# Side-chain replacements in an antibody Fv against yeast LST7

The target was protein LST7 from Saccharomyces cerevisiae: MSSTVISLAHFCDKHGPRIISVTQSAEKGTLGEELLVPDYPTESYCESCLLQFPEESTRSMRCFIEDVPFITTQYSSIRYQLLNSIIKRAFSEETMIYDNMPFIFFDDLRGLNLVIGFKLYDENARGNERRYCFILTVDSRSHDDSMKMLSEHWNFIIGGFDKMIAYIKNIHKSEFLGKNKTVENNLETLNNNAFIGSYLRANKSKFGRNLVSLTDDKFLFVRIHKWNSFLLHTVMNENKLP

The starting Fv, numbered sequentially along each chain, was: VH: QITLKESGPTLVKPTQTLTLTCTFSGFSLSTSGVAVSWIRQPPGKALEWLASIYWDDSKYNNPSLKSRLTVTKDTSKNQVVLTMTNMDPVDTATYYCARLEDYTYFDSWGQGTLVTVSS VL: DIQMTQSPSSLSTSVGDRVTITCRASQGISSYLAWYQQKPGKAPKLLIYEASSLESGVASRFSGSGSGTDFTFTISSLQPEDVATYFCQQFYSYPRTFGQGTKLEIK

The predicted pose of the binder on its target:
């Protein structure tokens, strides 16, 4: 059983703090089948909380790095019950700055947690923004062992999360529109009636959007899975990078 | 080194069933988003995707041929098998198997096998 | 089904010339397009993925651009070994579909 996991979480308008996906490893040389989530309907999930892979209805993905299986799964409150306290604390912390500033805290049951929050613009969301974070949870019986692991890999983990967050922000469509406001506004004024009608119809949807919709990248969760698996493999291998 | 190789008969009579085997190495069908796909190319014509089979046994068949196609896998043997029923001379083509990674494009191809359908 | 239309169907030009091939999708496919090179009697070889990313080991004279429905493949300076048929392929959805191909020859 893996003692270290990476979670992607957000603050859902309907559900409050909620994990979207959990990435973890299984024992080397196995397939990790026990970690795969069955393809069951989940009626408690809203659009913004769903993990979405291309071409499939499954809520899990598996890859292998040096014979170690890494599995990303849709969150389940039954399966990952102890992570609920982690995300509630992460989103309630006064020091969380959703601009890539990391912070850490210790939880008695789940150990040491490294959190980096970020925001995306979404006109369907309350306040026109959605709040996200990546969380590395180091589950160890010893606080000192967890701190040692984190300190040895600090720059690597922070850099890794920063790179994925930068990727997500760069492909998020609303950032490009914001950067070109003046030119686009002038063009849109020339076609005012058609634009206003389309804009109003689009903006009347009150349902949240998942990250695939916000980025227009159907492979986004595949990329997140592979990147988080790489980060975990490096940290768990205990081989330090030179 | 990723390799794929197609094997099976090169001459088939009309109405018969074609069975082709793709044997591969250098990757595993236990990885998510990985598929082995069958693509054919009639002489001098465009490529046509036939079928894909994924790590989780999810299958996609070309709708124009779906009742004729069956694709199966044996992950332990690194093999994927295509079965195509009711062969016709218009099905004469070079048949390729290819790897699809991360639900995307075909990054590695076999050398192909020419299958001729004639009486 | 997403239809992929290539232009031109054939092209004859001189070594050192710039070659441009276009591919149009019947609906928006974002950047989910690949370009392949196929030499006579050989399997296709991936050159460009995700519209503009160059595959490892592929010469830098090959490039791609575009998004949505209109895509362009370019050889900046044609070399003798580039004689082949070139195909685009969308990976936005199933069925995966290919362009009809562009046969490139040297004058």
């Amino acid at each position: 059983m893996s003692s270290t996991v990476i979670s992607l979480a957000h603050f859902c308008d309907k559900h409050g703090p909620r994990i979207i996906s959990v990435t973890q490893s299984a024992e080397k040389g196995t397939l990790g089948e026990e970690l795969l989530v069955p393809d069951y309907p989940t009626e408690s999930y809203c659009e913004s909380c769903l993990l979405q892979f291309p071409e499939e209805s499954t809520r899990s993905m598996r890859c292998f790095i040096e014979d170690v299986p890494f599995i990303t799964t849709q969150y389940s409150s039954i399966r990952y019950q102890l992570l609920n306290s982690i995300i509630k604390r992460a989103f309630s912390e006064e020091t969380m700055i959703y601009d890539n500033m990391p912070f850490i805290f210790f939880d008695d049951l789940r150990g040491l947690n490294l959190v980096i929050g970020f925001k995306l613009y979404d006109e369907n969301a309350r306040g026109n923004e959605r709040r996200y974070c990546f969380i590395l949870t180091v589950d160890s019986r010893s606080h000192d062992d967890s701190m040692k692991m984190l300190s040895e890999h600090w720059n690597f983990i922070i850099g890794g999360f920063d790179k994925m967050i930068a990727y997500i922000k760069n492909i998020h469509k609303s950032e490009f529109l914001g950067k070109n406001k003046t030119v686009e506004n002038n063009l849109e004024t020339l076609n005012n009636n058609a634009f206003i009608g389309s804009y109003l119809r689009a903006n009347k949807s009150k349902f949240g959007r998942n990250l695939v919709s916000l980025t227009d990248d159907k492979f986004l969760f595949v990329r997140i899975h592979k990147w988080n698996s790489f980060l975990l493999h490096t940290v768990m291998n205990e081989n330090k990078l030179p | 080194q990723i390799t794929l190789k197609e094997s099976g008969p090169t001459l088939v009579k009309p109405t018969q069933t074609l069975t082709l085997t793709c044997t591969f190495s250098g990757f595993s069908l236990s990885t998510s988003g990985v598929a082995v796909s069958w693509i054919r190319q009639p002489p001098g014509k465009a490529l046509e995707w036939l079928a894909s089979i994924y790590w989780d046994d999810s299958k996609y068949n070309n709708p124009s041929l779906k009742s004729r196609l069956t694709v199966t896998k044996d992950t332990s043997k690194n093999q994927v098998v295509l079965t195509m029923t009711n062969m016709d001379p218009v099905d004469t083509a070079t048949y390729y198997c290819a790897r699809l990674e991360d639900y995307t494009y075909f990054d590695s191809w076999g050398q192909g096998t020419l299958v001729t359908v004639s009486s | 089904d997403i239809q992929m239309t290539q232009s031109p169907s054939s092209l004859s030009t001189s070594v050192g010339d710039r070659v441009t091939i276009t591919c149009r999708a019947s609906q928006g496919i974002s950047s989910y397009l690949a370009w392949y090179q196929q030499k006579p009697g050989k399997a296709p070889k991936l050159l460009i993925y995700e519209a503009s990313s160059l595959e490892s080991g592929v010469a830098s004279r090959f490039s791609g651009s575009g998004s949505g429905t209109d895509f362009t493949f370019t050889i900046s300076s044609l070399q003798p070994e580039d004689v082949a048929t070139y195909f685009c392929q969308q990976f936005y959805s199933y069925p995966r579909t290919f362009g009809q191909g562009t046969k490139l020859e040297i004058k």

All structures and outcomes here were computed predictions, not measurements.

## The light-chain aromatics and CDR-H2

Introduced into the starting template, light Y32A produced a large loss in predicted binding. Light Tyr32 had rested against target Lys218 and Phe219, hydrogen bonding to Asp217 and the Lys218 backbone. Alanine only grazed target Phe219, so losing the ring and its hydroxyl probably explained the drop.

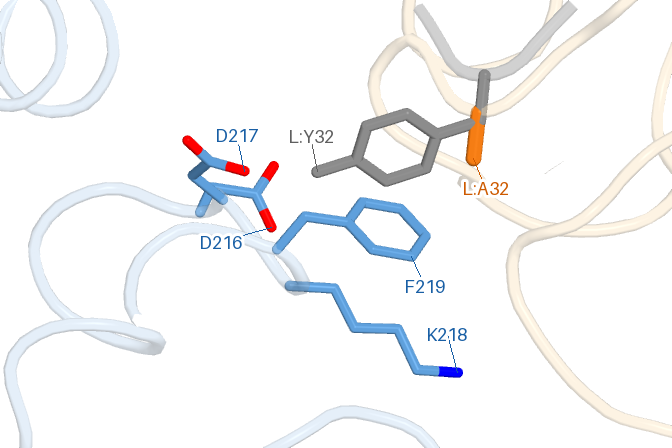
Light Y32A beside target Asp216, Asp217, Lys218 and Phe219, with the old side chain gray, the new one orange and target residues blue. In every panel, a dashed line is a polar contact in that particular model; the text follows the consensus of the predictions, so the two can differ.

If I had to sum up the prediction for heavy W55E+Y60R+E101Q with light F91D, it'd be much worse. Heavy Trp55 had lain against target Leu36 and Arg62, heavy Tyr60 against target Glu55, and light Phe91 against target Phe219. Turning these rings into charges plausibly spoiled the packing, but the design could not be placed reliably, and no single replacement could be blamed.

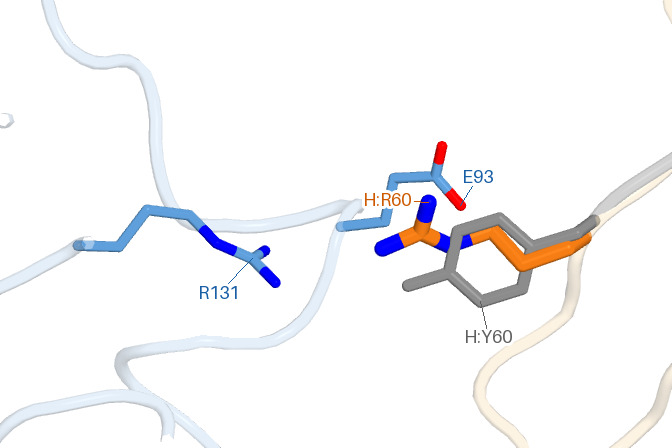
Heavy Y60R near target Glu93 and Arg131, with the old binder laid onto the new pose.

Carrying heavy S52L+N61Y, the binder was predicted to bind far worse than the template. Neither original residue had a consistent target contact, and the new binding geometry was uncertain. The bulkier side chains may have disturbed CDR-H2.

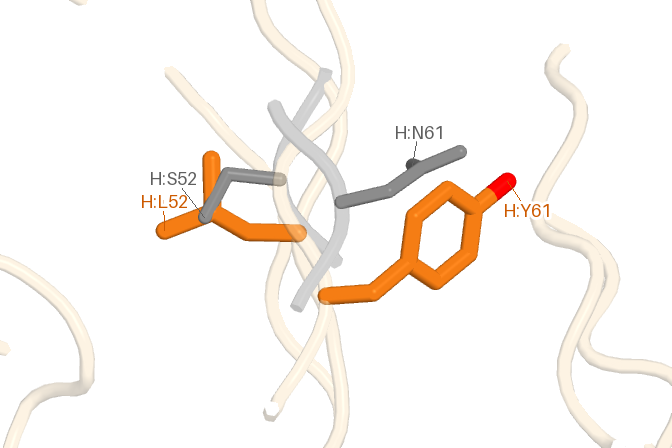
Heavy S52L+N61Y, with no target residue close enough to draw.

Binding-wise, the design with heavy W55Y and light Y32K+S93K+R96A was predicted to be severely impaired. It gave up light Tyr32 and the salt bridge from light Arg96 to target Glu55, and no dependable arrangement emerged. Given the alanine result, losing that tyrosine was a likely contributor.

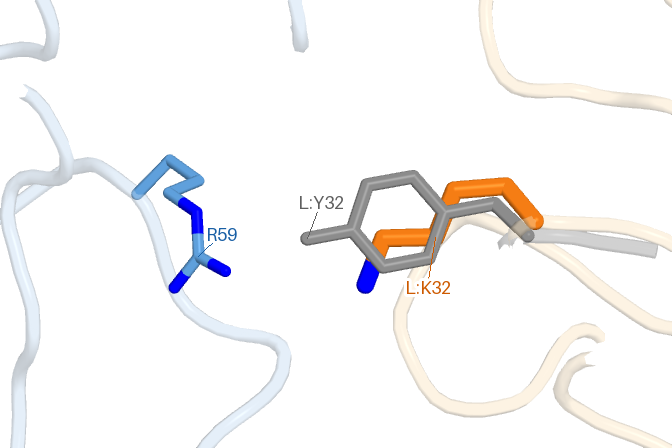
Light Y32K near target Arg59, with the old binder superimposed on the new pose.

## The edges of CDR-H2, CDR-H3 and CDR-L1

Introduced into the template, heavy A35S+D56E+D57R+E101Q with light E55Q produced a slight predicted gain, and this design became the template. None of the replaced residues did more than brush the target. Around target Glu55, heavy Tyr60 moved its hydrogen bond from backbone to side chain, while light Tyr94 and Arg96 lost their hold. These contacts did not explain the gain.

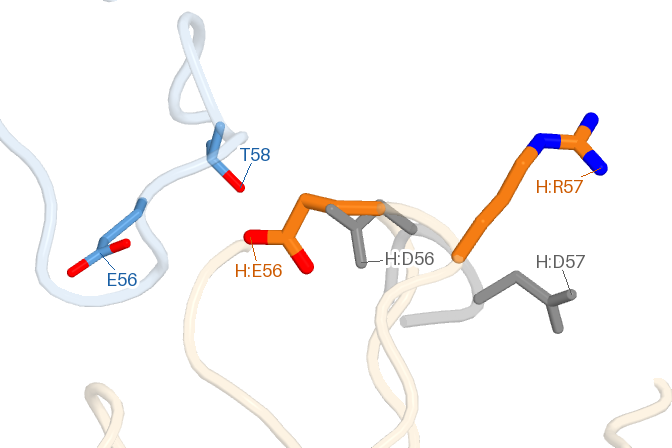
Heavy D56E+D57R with target Glu56 and Thr58.

In short, the prediction for heavy R57G was far worse. Neither arginine nor glycine engaged the target, although heavy Glu56 and Ser58 gained hydrogen bonds to target Ser57. The contacts left this loss unexplained.

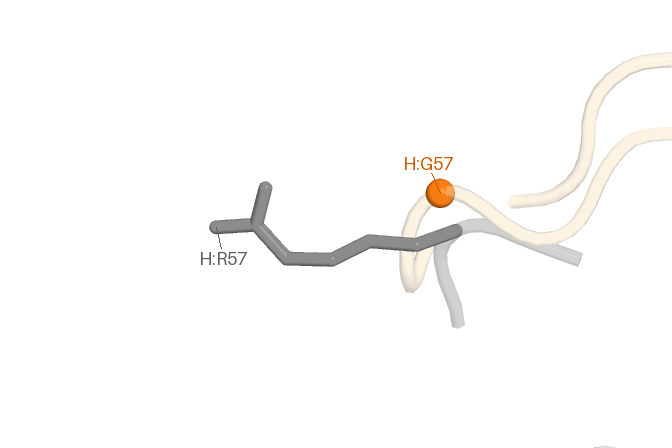
Heavy R57G, with no target residue near enough to show.

Carrying heavy Q101P, the binder was expected to bind much worse than the template. Glutamine had only skimmed target Lys226, yet with proline the complex had no trustworthy orientation. Proline restricts the backbone and lacks an amide hydrogen, so it may have distorted CDR-H3.

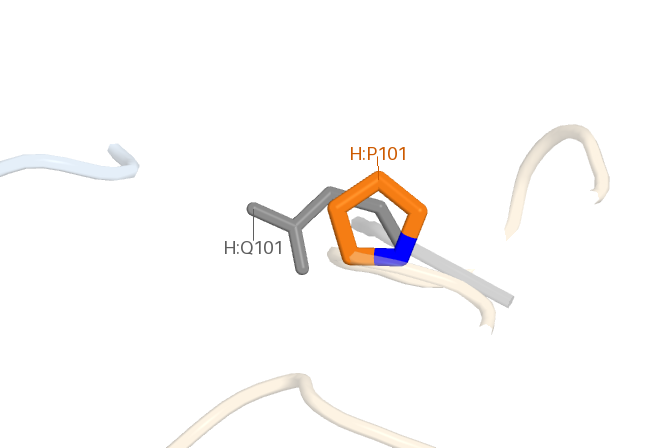
Heavy Q101P, with the old binder laid onto the new pose and no target residue in range.

Predicted binding for heavy Q101R with light S30N was essentially unchanged. Light Asn30 gained a hydrogen bond to the backbone of target Asp216, while heavy Arg101 brought positive charge close to target Lys226. Benefit and repulsion may have cancelled, and the template stayed as it was.

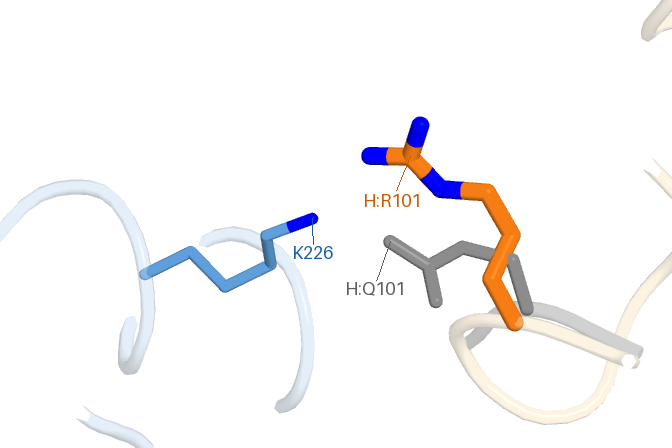
Heavy Q101R beside target Lys226.

Added to the template, heavy S58K+K59T with light S30N produced a gain in predicted binding and was carried forward. Light Asn30 now hydrogen bonded to both backbone and side chain of target Asp216, which serine had hardly reached. Heavy Lys58 merely grazed target Ser57, and heavy Thr59 made no lasting contact. The longer amide was an appealing explanation, but it was never tested alone.

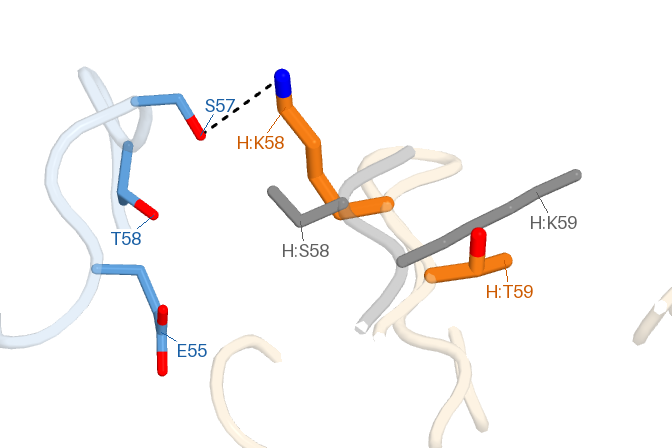
Heavy S58K+K59T with target Glu55, Ser57 and Thr58.

## CDR-H1 and the target strand

If I had to sum up heavy S30R+S35A with light Y94W in a word, the prediction was neutral. Heavy Arg30 kept serine's contacts with target Arg62 and Phe64 and also reached Leu31. Light Trp94 hydrogen bonded to target Glu55, and heavy Lys58 formed a salt bridge there. However, heavy Trp55 came away from target Leu36, perhaps offsetting the additions.

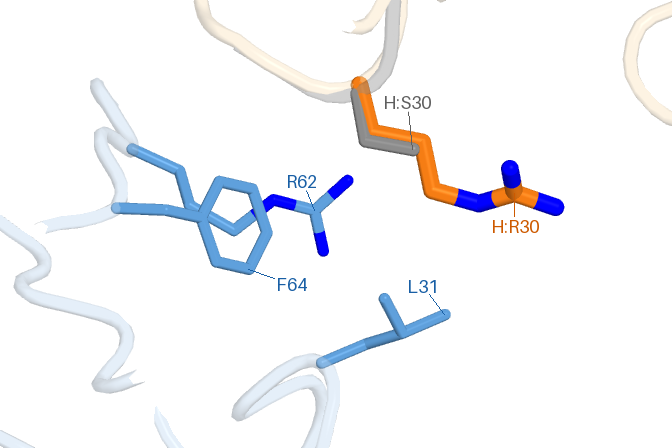
Heavy S30R with target Leu31, Arg62 and Phe64.

Carrying heavy S30R+R57D+Q101W, the binder was modelled as binding worse than the template. Heavy Arg30 added no contact, and heavy Asp57 had no regular partner. Heavy Trp101 sat at the fringe of target Lys226, against which heavy Asp102 no longer packed. The large indole may have unsettled its neighbour, though this design did not isolate it.

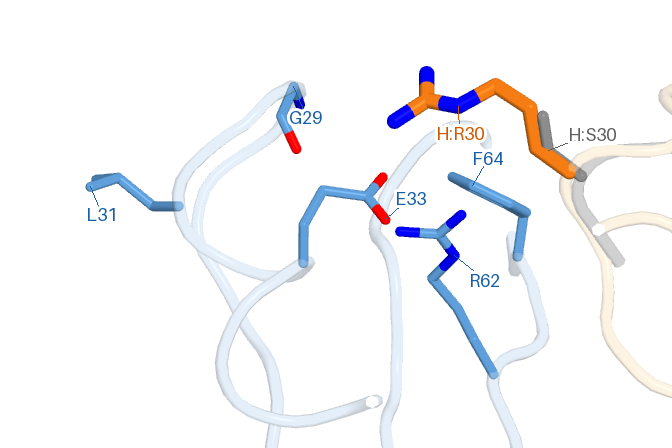
Heavy S30R with target Gly29, Leu31, Glu33, Arg62 and Phe64.

Binding-wise, the heavy S30R+R57G design was computed to be about unchanged. Heavy Arg30 reached target Leu31, and heavy Lys58 hydrogen bonded to the backbone of target Glu55 and Glu56, while heavy Tyr60 let go of target Glu55. Glycine at heavy position 57 had been very costly earlier, so its effect apparently depended on the surrounding sequence.

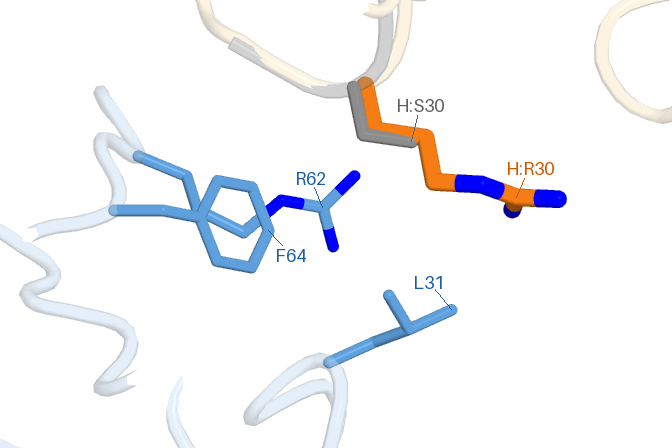
Heavy S30R beside target Leu31, Arg62 and Phe64.

Introduced alone, heavy S32F produced a loss in predicted binding. Serine had held the backbone of target Arg62 through both its own backbone and its hydroxyl. Phenylalanine kept the backbone pairing and spread onto target Leu36, Thr58 and Ser60, but the hydroxyl bond vanished and heavy Trp55 lost its contact with target Leu36. A small polar residue seemed to suit this strand better than extra bulk.

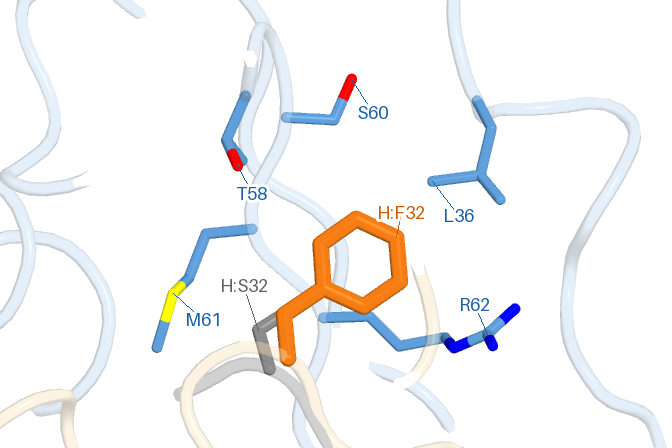
Heavy S32F among target Leu36, Thr58, Ser60, Met61 and Arg62.

My one-word summary of the prediction for heavy S30R+T31E+S108Y was neutral. Heavy Arg30 formed a salt bridge with target Asp67, heavy Glu31 extended threonine's packing from target Cys63 to Phe64, and heavy Tyr108 found no steady partner. Heavy Tyr54 also engaged target Glu55, but heavy Asp102 stopped packing against target Lys226. The additions brought no net benefit, so the template was retained.

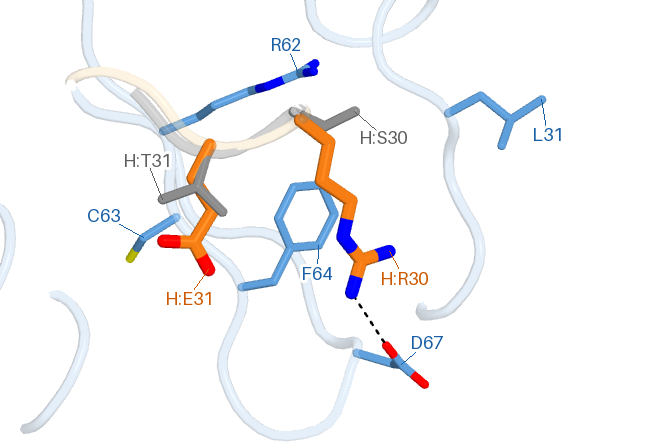
Heavy S30R+T31E with target Leu31, Arg62, Cys63, Phe64 and Asp67.

## Around target Glu55 and Asp67

Carrying heavy Y60R+T104Q, the binder was predicted to bind slightly better and became the template. Heavy Arg60 exchanged tyrosine's hydrogen bond and packing at target Glu55 for a salt bridge, while heavy Gln104 lay against target Phe219 as threonine had. Charge pairing may have helped, but either replacement could have been responsible.

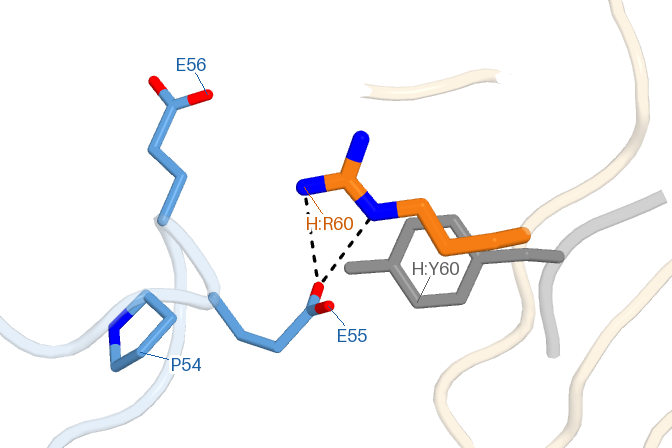
Heavy Y60R with target Pro54, Glu55 and Glu56.

In terms of predicted binding, the light Y94W design was about unchanged. Either ring only brushed target Glu55, so the larger one apparently had little to offer. Light Asn30 lost its bond to the backbone of target Asp216 without an evident net cost.

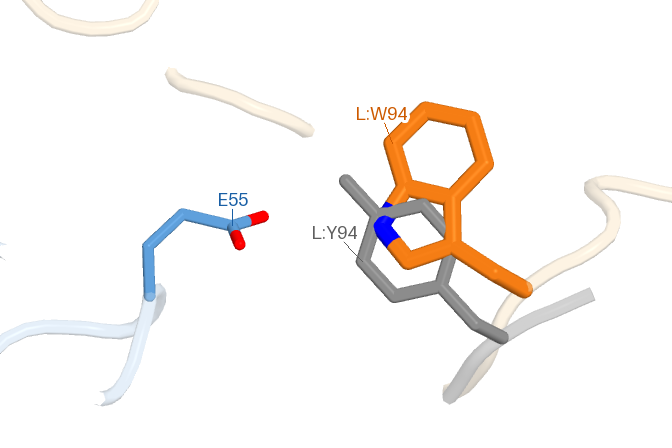
Light Y94W beside target Glu55.

Introduced into the template, heavy S30R+R57D with light Y94W produced a predicted gain and was kept. Heavy Arg30 preserved serine's contacts and added a salt bridge to target Asp67, whereas heavy Asp57 and light Trp94 gained nothing direct. Since light Y94W alone had been neutral, the heavy replacements probably mattered. The same bridge had appeared in a neutral design, though, so it did not guarantee a gain.

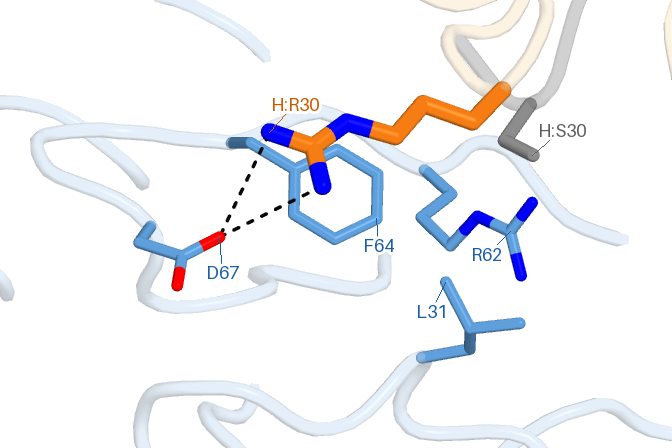
Heavy S30R with target Leu31, Arg62, Phe64 and Asp67.

In a word, the prediction for heavy R60N was neutral, and arginine stayed in the template. The shorter asparagine lost the salt bridge to target Glu55 and made no stable contact instead. That bridge therefore seemed dispensable, perhaps because heavy Lys58 also paired with target Glu55 in this template.

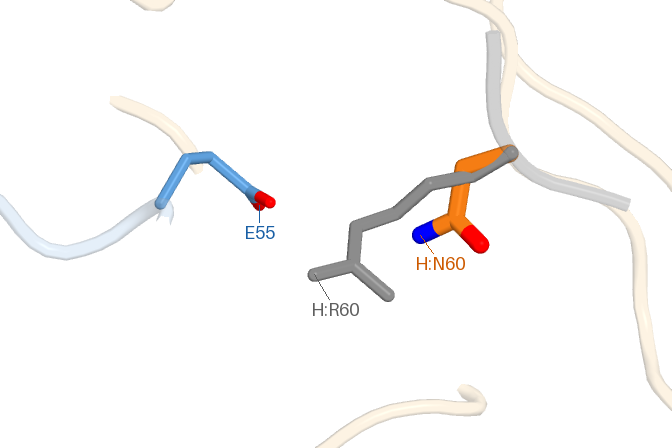
Heavy R60N beside target Glu55.

## The whole interface

The best design carried heavy S30R+A35S+D56E+S58K+K59T+Y60R+E101Q+T104Q and light S30N+E55Q+Y94W, with heavy position 57 back at aspartate. Its interface was confidently modelled, and it was predicted to bind far better than the start.

Its sequence was: VH: QITLKESGPTLVKPTQTLTLTCTFSGFSLRTSGVSVSWIRQPPGKALEWLASIYWEDKTRNNPSLKSRLTVTKDTSKNQVVLTMTNMDPVDTATYYCARLQDYQYFDSWGQGTLVTVSS VL: DIQMTQSPSSLSTSVGDRVTITCRASQGINSYLAWYQQKPGKAPKLLIYEASSLQSGVASRFSGSGSGTDFTFTISSLQPEDVATYFCQQFYSWPRTFGQGTKLEIK

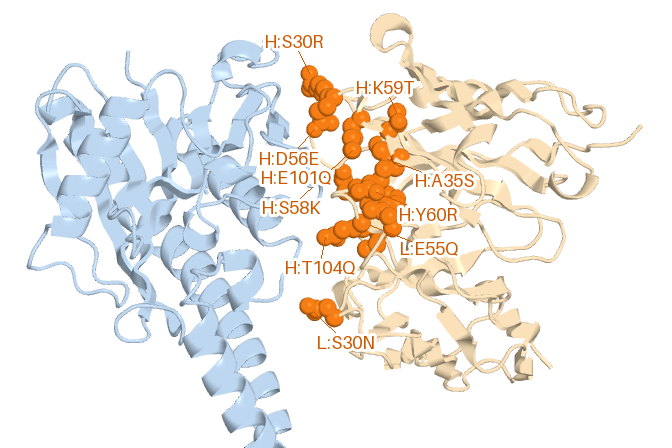
The final complex, with the target pale blue, the binder pale orange and side chains that differ from the start as orange spheres.

The predictions favored an aromatic core around target Lys218 and Phe219, built from light Tyr32, Phe91 and Tyr92, with the clearest evidence for Tyr32. They also favored a small hydroxyl side chain at heavy position 32, against the backbone of target Arg62. The best design retained heavy Trp55 on target Leu36 and Arg62, heavy Tyr103 on target Pro54, Glu55 and Val222, and the acids heavy Asp102 and light Glu50 opposite target Lys226 and Arg223, although none was tested alone.

At the rim, the favored combinations offered light Asn30 to target Asp216, heavy Arg30 to target Asp67, and positive charge from heavy Lys58 or Arg60 to target Glu55. The predictions argued against trimming light Tyr32, phenylalanine at heavy 32 and proline at heavy 101. With less certainty about individual positions, they also disfavored charging several interface aromatics at once or enlarging heavy 52 and 61 together.